# Side-chain changes in a minibinder against a death-on-curing toxin

The target is a death-on-curing family toxin from a type II toxin-antitoxin system of Pseudomonadota.

Target sequence, possibly one domain of the protein: MARLRNLAAHAKPDIADLAAAYAFGLARHHGFNDGNKRTAWVIARLFLSNNSYRLNANPIDAVKTMEALASGAIEEKELGQWFRNRLLKV

Starting binder, 67 residues: SRRIAALYDRPQELAERYLALGFDPGDLDPRHYGPPAVHLMEEIARVLPELHRLHAEAAAEEAARSQ

The predicted pose of the binder on its target:
């Protein structure tokens, strides 16, 4: 937790890491149901949009990634890299 | 923990309200859906840093109790 605050405070805060932290938290900490995947995705996309980013990702790849997050096949750091590779500054 | 899970109730509710507006998955720009969508985006952006602070506090308290 202190590490996450430090990332936000540093000269190169990684917006992708923050989006991943928020999506991971909602998907994994709020309880398990299909709604958590959709809301985790929305939270990440709105956070990125508020920071003037959009994602270059096809919908099928996005669904597969959120399913992998929910099942535990990927973790927060890997989700961060997935976002980082697909960010477009608006 | 149940305390930590409850911290996510607010962003979950906000995201559900956004989904209820019926936005197109291919068009994520809240400004295309009017002021309620923009207000939800702004509220979400405001609550997320606070959520992470509260989560860190709850986790630290749980760690301290385990000692």
């Amino acid at each position: 937790m202190a590490r996450l605050r430090n990332l936000a405070a540093h000269a190169k805060p990684d917006i992708a890491d923050l989006a991943a932290a928020y999506a991971f938290g909602l998907a994994r900490h709020h309880g398990f149901n299909d709604g958590n995947k959709r809301t985790a995705w929305v939270i990440a996309r709105l956070f990125l949009s508020n920071n003037s980013y959009r994602l270059n990702a096809n919908p099928i790849d996005a669904v597969k990634t959120m399913e992998a997050l929910a099942s535990g096949a990927i973790e927060e750091k890997e989700l961060g890299q997935w976002f980082r590779n697909r960010l477009l500054k608006v | 923990s149940r305390r930590i899970a409850a911290l996510y109730d607010r962003p979950q509710e906000l995201a559900e309200r956004y989904l209820a507006l019926g936005f197109d998955p291919g068009d994520l720009d809240p400004r295309h859906y009017g002021p309620p969508a923009v207000h939800l985006m702004e509220e979400i952006a405001r609550v997320l840093p606070e959520l992470h602070r509260l989560h860190a506090e709850a986790a630290a308290e749980e760690a301290a109790r385990s000692q």

The site is mostly helical. It includes nonpolar and aromatic target residues such as Y22, L26, V42, I43, L46 and F47, polar ones such as N36, T39, R45 and N50, and the loop histidines H29 and H30. The binder faces it with two helices and the loop between them.

All structures and outcomes here are computed, not measured. Each candidate makes changes to the parent, meaning the best binder so far.

## P11L and H55R

Binder P11, in helix 1, only grazes target I43, while H55, in helix 2, rests against target H29. Is the candidate with P11L and H55R predicted to bind worse than the parent?

Prediction: No, it binds better.

L11 meets target L26, and R55 forms a salt bridge with target E76 and a hydrogen bond to the backbone of target A21. The binder backbone also gains hydrogen bonds to target R45 and Y22, though two packing contacts elsewhere disappear. Removing a helical proline and pairing charges could both help, so neither gets sole credit. Both changes carry forward.

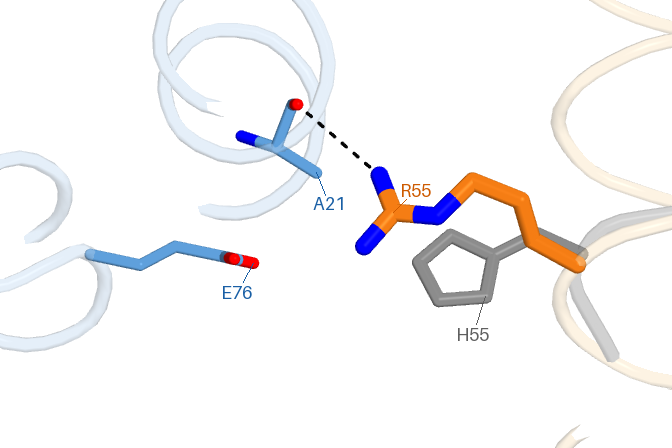
H55R near target A21 and E76, with the old binder laid onto the new pose, the old side chain gray, the new one orange and target residues blue. Here and below, any dashes link polar atoms that lie close in one sampled model; only those that persist from model to model count as bonds in the text.

## L48E and L51A

In helix 2, binder L48 contacts target Y22 and F47, and L51 also leans on Y22. Are L48E and L51A expected to let the binder engage the target more strongly?

Prediction: No, far less strongly.

The candidate cannot be placed reliably on the target. Adding a charge and trimming a leucine probably spoil the nonpolar cover for these rings, but the two effects cannot be separated. The parent stays.

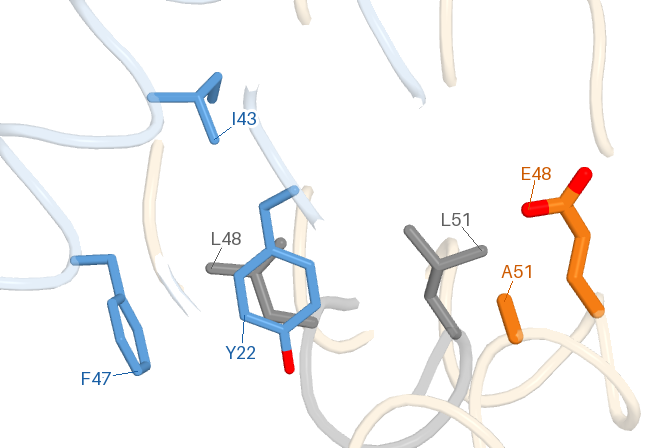
L48E and L51A laid onto the parent's pose, with target Y22, I43 and F47.

## L11K

Binder L11 lies against target L26. Does L11K weaken or strengthen the modelled association?

Prediction: It weakens it greatly.

No dependable bound arrangement emerges. Lysine suits a helix, so the likelier problem is its charge, which would be costly to bury against a nonpolar surface. Leucine is retained.

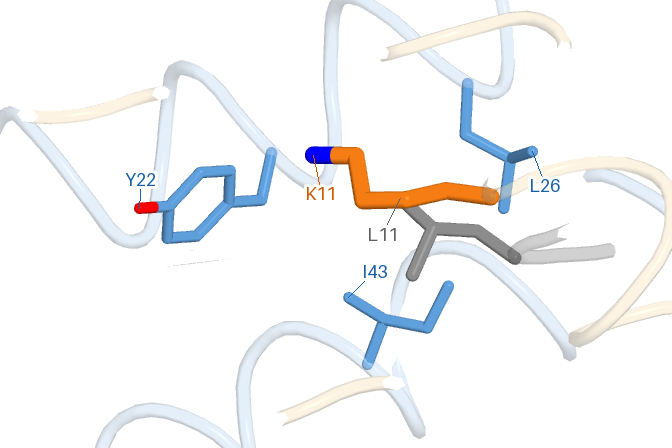
L11K with target Y22, L26 and I43.

## A5R

Early in helix 1, binder A5 makes a backbone hydrogen bond to target H29. Does A5R weaken predicted binding?

Prediction: No, binding looks unaffected.

Arginine packs against H29 in place of that bond, apparently an even trade at the edge of the site. The change is not kept.

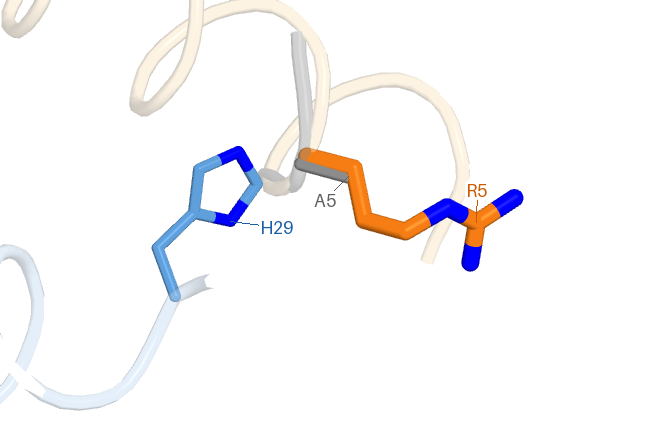
A5R beside target H29.

## Y8T

Binder Y8, in helix 1, spans target G25, L26 and H29. What is the computed binding outcome of Y8T?

Prediction: Severely impaired binding.

Threonine reaches only H29, and binder A5 loses its hydrogen bond to that histidine. Target G25 has no side chain and probably leaves a hollow that a ring can fill but threonine cannot. Tyrosine stays.

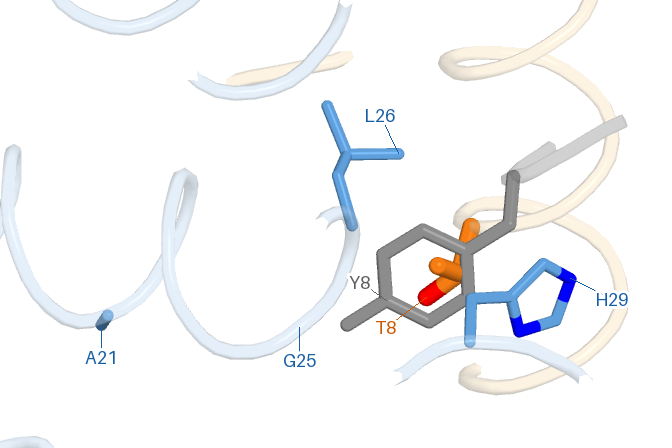
Y8T with target A21, G25, L26 and H29.

## Y18L

Late in helix 1, binder Y18 touches target L46. Is the binder predicted to be worse than the parent after Y18L?

Prediction: No, it binds better.

The leucine only brushes target V42 and L46, but the binder's loop gains contacts: F23 with target L46, and P25 with target W41 and V42. Helix 2 loses some contact with target Y22 and N50. Removing the bulky ring may let the loop settle closer. Y18L carries forward.

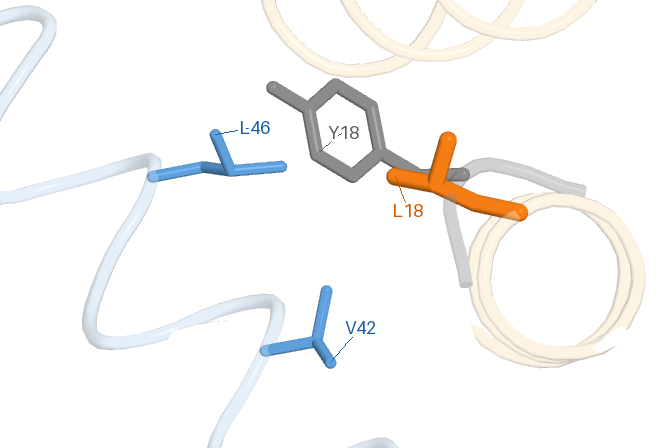
Y18L with target V42 and L46.

## F23M

In the loop, binder F23 now covers target V42 and L46. Is F23M expected to make the binder engage more strongly?

Prediction: No, less strongly.

Methionine keeps only L46, and binder P25 parts from target W41. A rigid ring probably braces this loop better than a flexible chain does. The parent is unchanged.

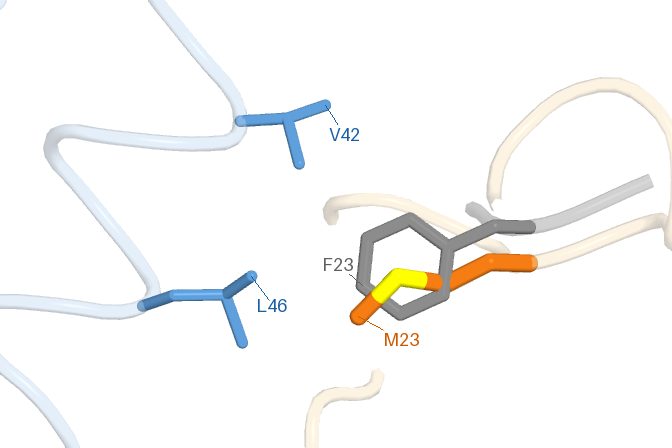
F23M with target V42 and L46.

## A15T

Binder A15, in helix 1, nestles among target T39, V42 and I43. Does A15T weaken or strengthen the predicted association?

Prediction: It weakens it.

Although larger, threonine loses I43, and binder P25 again loses target W41. The branched side chain may prop the helix away where alanine fits closely. Alanine is retained.

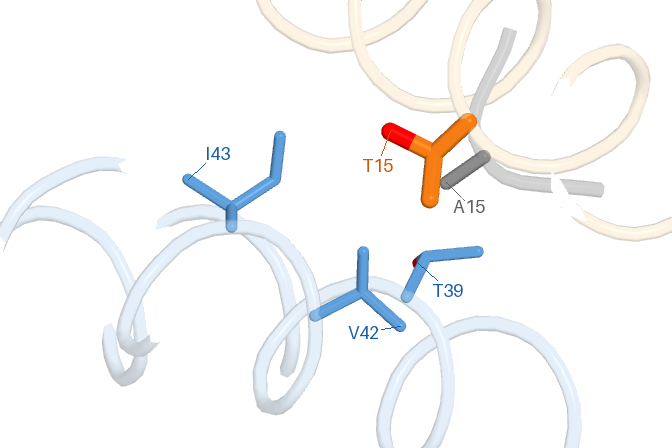
A15T with target T39, V42 and I43.

## I44M

Binder I44, in helix 2, sits against target I43 and L46. Does I44M weaken modelled binding?

Prediction: Yes, by a wide margin.

Methionine touches the same two residues, while binder A15 loses target I43. Isoleucine's shape may help seat both helices, but the contacts do not explain so large a drop. The change is discarded.

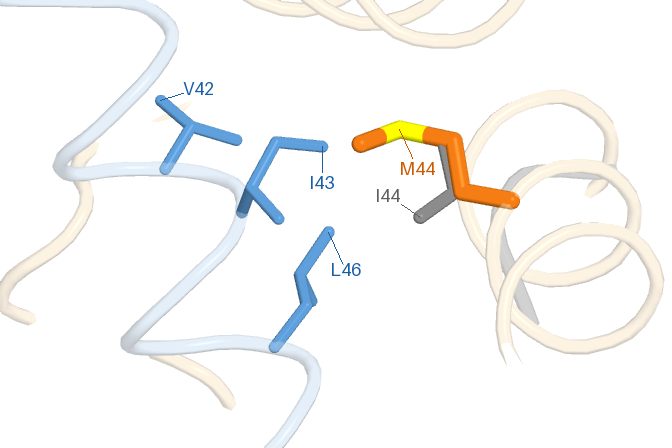
I44M with target V42, I43 and L46.

## H52V

In helix 2, binder H52 contacts the target's L18. How does predicted binding fare with H52V?

Prediction: Binding is impaired.

Valine touches target Y22 instead. Its branching next to the backbone may fit awkwardly against that ring, though the exchange of partners alone does not establish a cause. The parent stays.

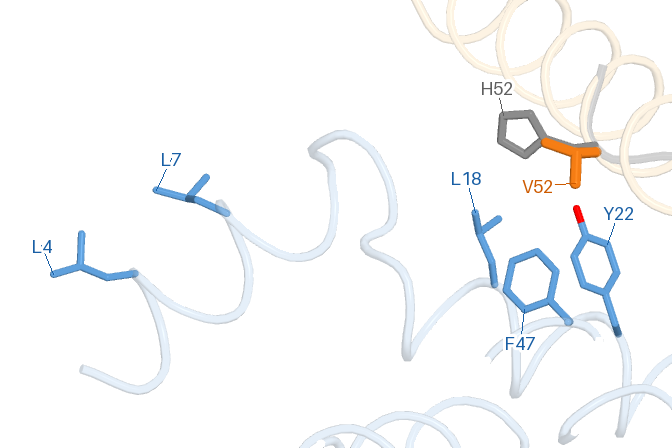
H52V with target L4, L7, L18, Y22 and F47.

## A45V

Binder A45, in helix 2, scarcely reaches target N50. Is the A45V candidate expected to bind worse than the parent?

Prediction: No, it binds about the same.

Valine makes fuller contact with N50, while binder P25 loses target V42. Nonpolar bulk against a polar amide probably offers little. The change is not adopted.

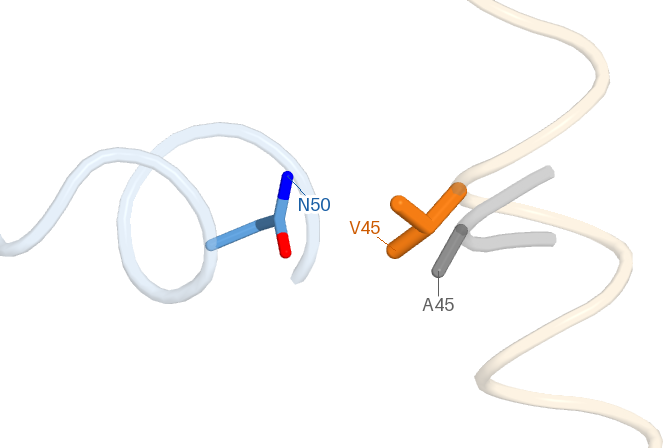
A45V beside target N50.

## H52G

The parent still has H52 resting on the target's L18. Will H52G let the modelled binder engage more strongly?

Prediction: Yes, more strongly.

G52 makes a backbone hydrogen bond to target Y22. Glycine usually destabilizes a helix, but here it may allow a close approach that both histidine and valine obstruct. H52G carries forward.

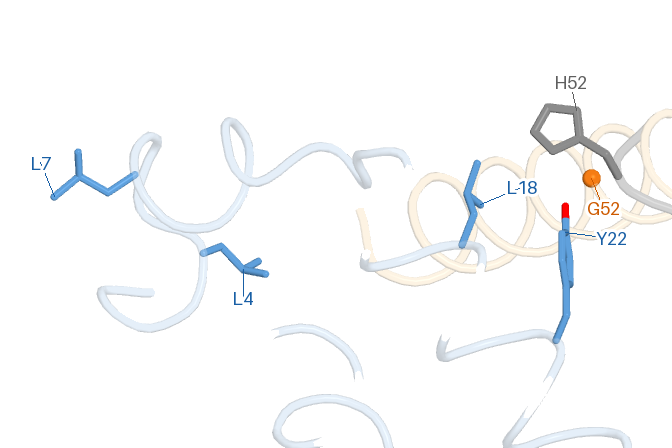
H52G with target L4, L7, L18 and Y22.

## A15S and F23I

In this parent, binder A15 contacts target T39 and I43, and F23 contacts target V42 and L46. Do A15S and F23I together weaken or strengthen the computed association?

Prediction: They weaken it greatly.

Serine keeps only T39, and isoleucine finds no consistent partner. Binder L28 picks up target L46, but binder P25 loses target W41. Both changes plausibly erode nonpolar packing, in unknown shares. Neither is kept.

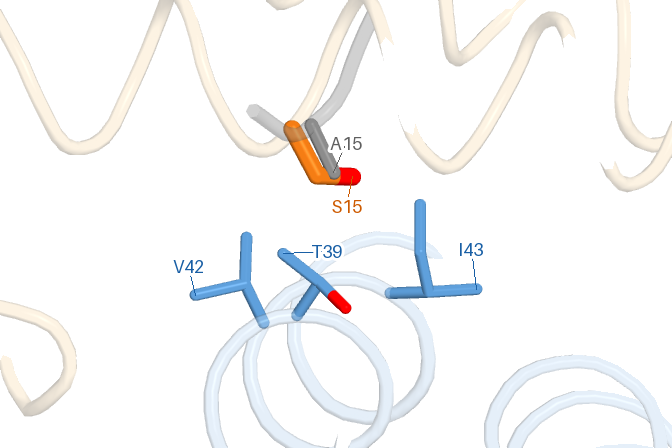
A15S with target T39, V42 and I43.

## L28D and A45T

Binder L28, in the loop, lies along target R45, and binder A45 just grazes target N50. Do L28D and A45T weaken predicted binding?

Prediction: Yes, they do.

Aspartate makes only glancing contact with target R45, L46 and S49, with no salt bridge, while threonine packs against N50. Since valine is tolerated at binder position 45, losing the leucine is the likelier cause, though it is not tested alone. The parent stays.

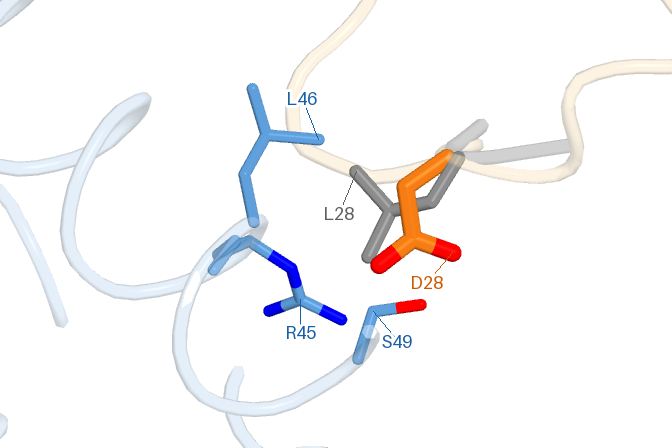
L28D with target R45, L46 and S49.

## Q12Y

Binder Q12, in helix 1, hydrogen-bonds to target N36 and T39. What is the expected effect of Q12Y on binding?

Prediction: Essentially unchanged binding.

Tyrosine gives up those bonds and lies against target H30, N36 and T39. Broader packing may make up for the lost polar contacts. Glutamine is retained.

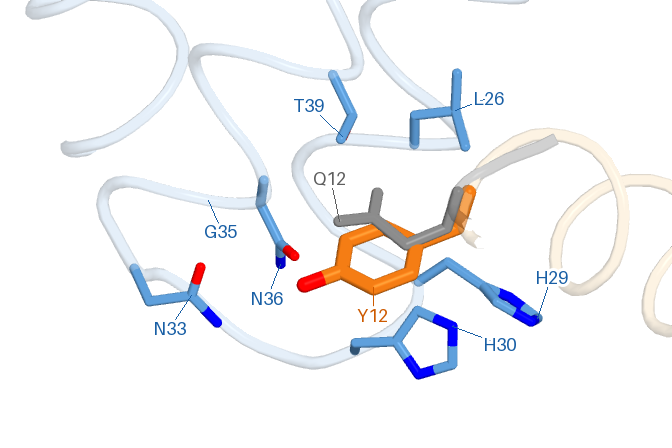
Q12Y with nearby target residues, including H30, N36 and T39.

## D9N and L11W

In helix 1, binder D9 hydrogen-bonds to target H29 and H30, and L11 now touches target I43. Is the candidate with D9N and L11W predicted to bind worse than the parent?

Prediction: Yes, it binds far worse.

Its position on the target is too uncertain to assign contacts. Tryptophan may be too large for the leucine's space, although removing the charge beside the histidines could also matter. Both changes are discarded.

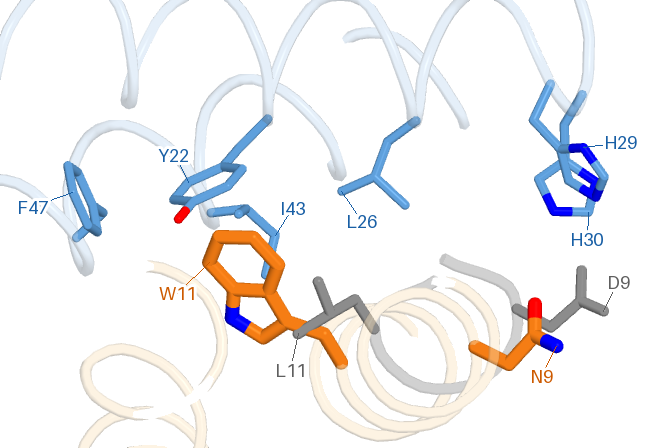
L11W and D9N with target Y22, L26, H29, H30, I43 and F47.

## D9E

Binder D9 retains its hydrogen bonds to target H29 and H30. Is D9E expected to let the binder engage more strongly?

Prediction: No, about as strongly.

Glutamate rests against H29 without either bond, and binder Y8 gains contact with target Y22. Those hydrogen bonds therefore seem replaceable, at least when the charge is preserved. The parent stays.

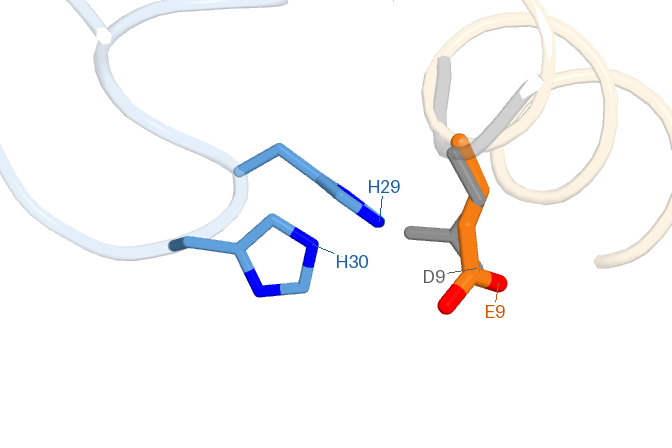
D9E with target H29 and H30.

## P11L, Y18L, H52G and H55R together

The best design overall is the H52G candidate, which also inherits P11L, H55R and Y18L. It is predicted to bind far better than the starting binder, and its interface is modelled with confidence.

Final sequence: SRRIAALYDRLQELAERLLALGFDPGDLDPRHYGPPAVHLMEEIARVLPELGRLRAEAAAEEAARSQ

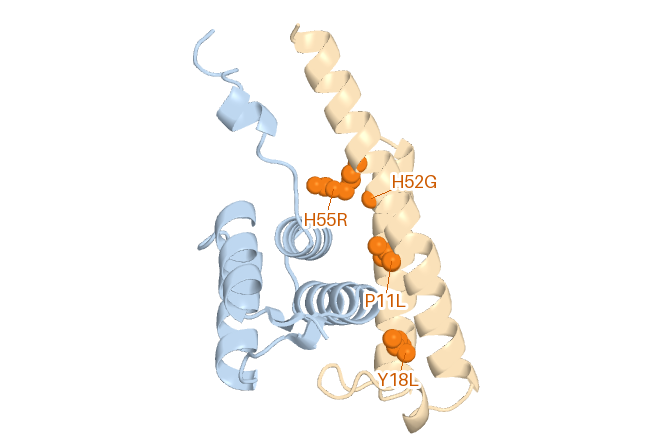
The whole final complex, with the target pale blue, the binder pale orange and side chains that differ from the start as orange spheres.

## What this target wants from a binder

On helix 1, the predictions favor an aromatic ring at position 8 over target G25, L26 and H29, a medium nonpolar residue such as leucine at 11, and a small alanine at 15 against target T39 and I43. Leucine is preferred to tyrosine at 18. Binder D9 and Q12 supply hydrogen bonds, but glutamate and tyrosine, respectively, do about as well.

In the loop, they favor keeping binder F23, P25 and L28 against the target surface formed by W41, V42, R45 and L46. On helix 2, they favor isoleucine at 44 against target I43 and L46, with leucines at 48 and 51 and glycine at 52 around target Y22. Arginine at 55 is supported only jointly with L11, and in the final model it rests on target Y22 without its earlier salt bridge. Binder positions 5 and 45 tolerate the single changes tried.

The predictions argue against putting charge on the nonpolar face, replacing the rings at binder positions 8 and 23, adding branched side chains at 15 or 52, and assuming that one nonpolar residue can stand in for another at 44.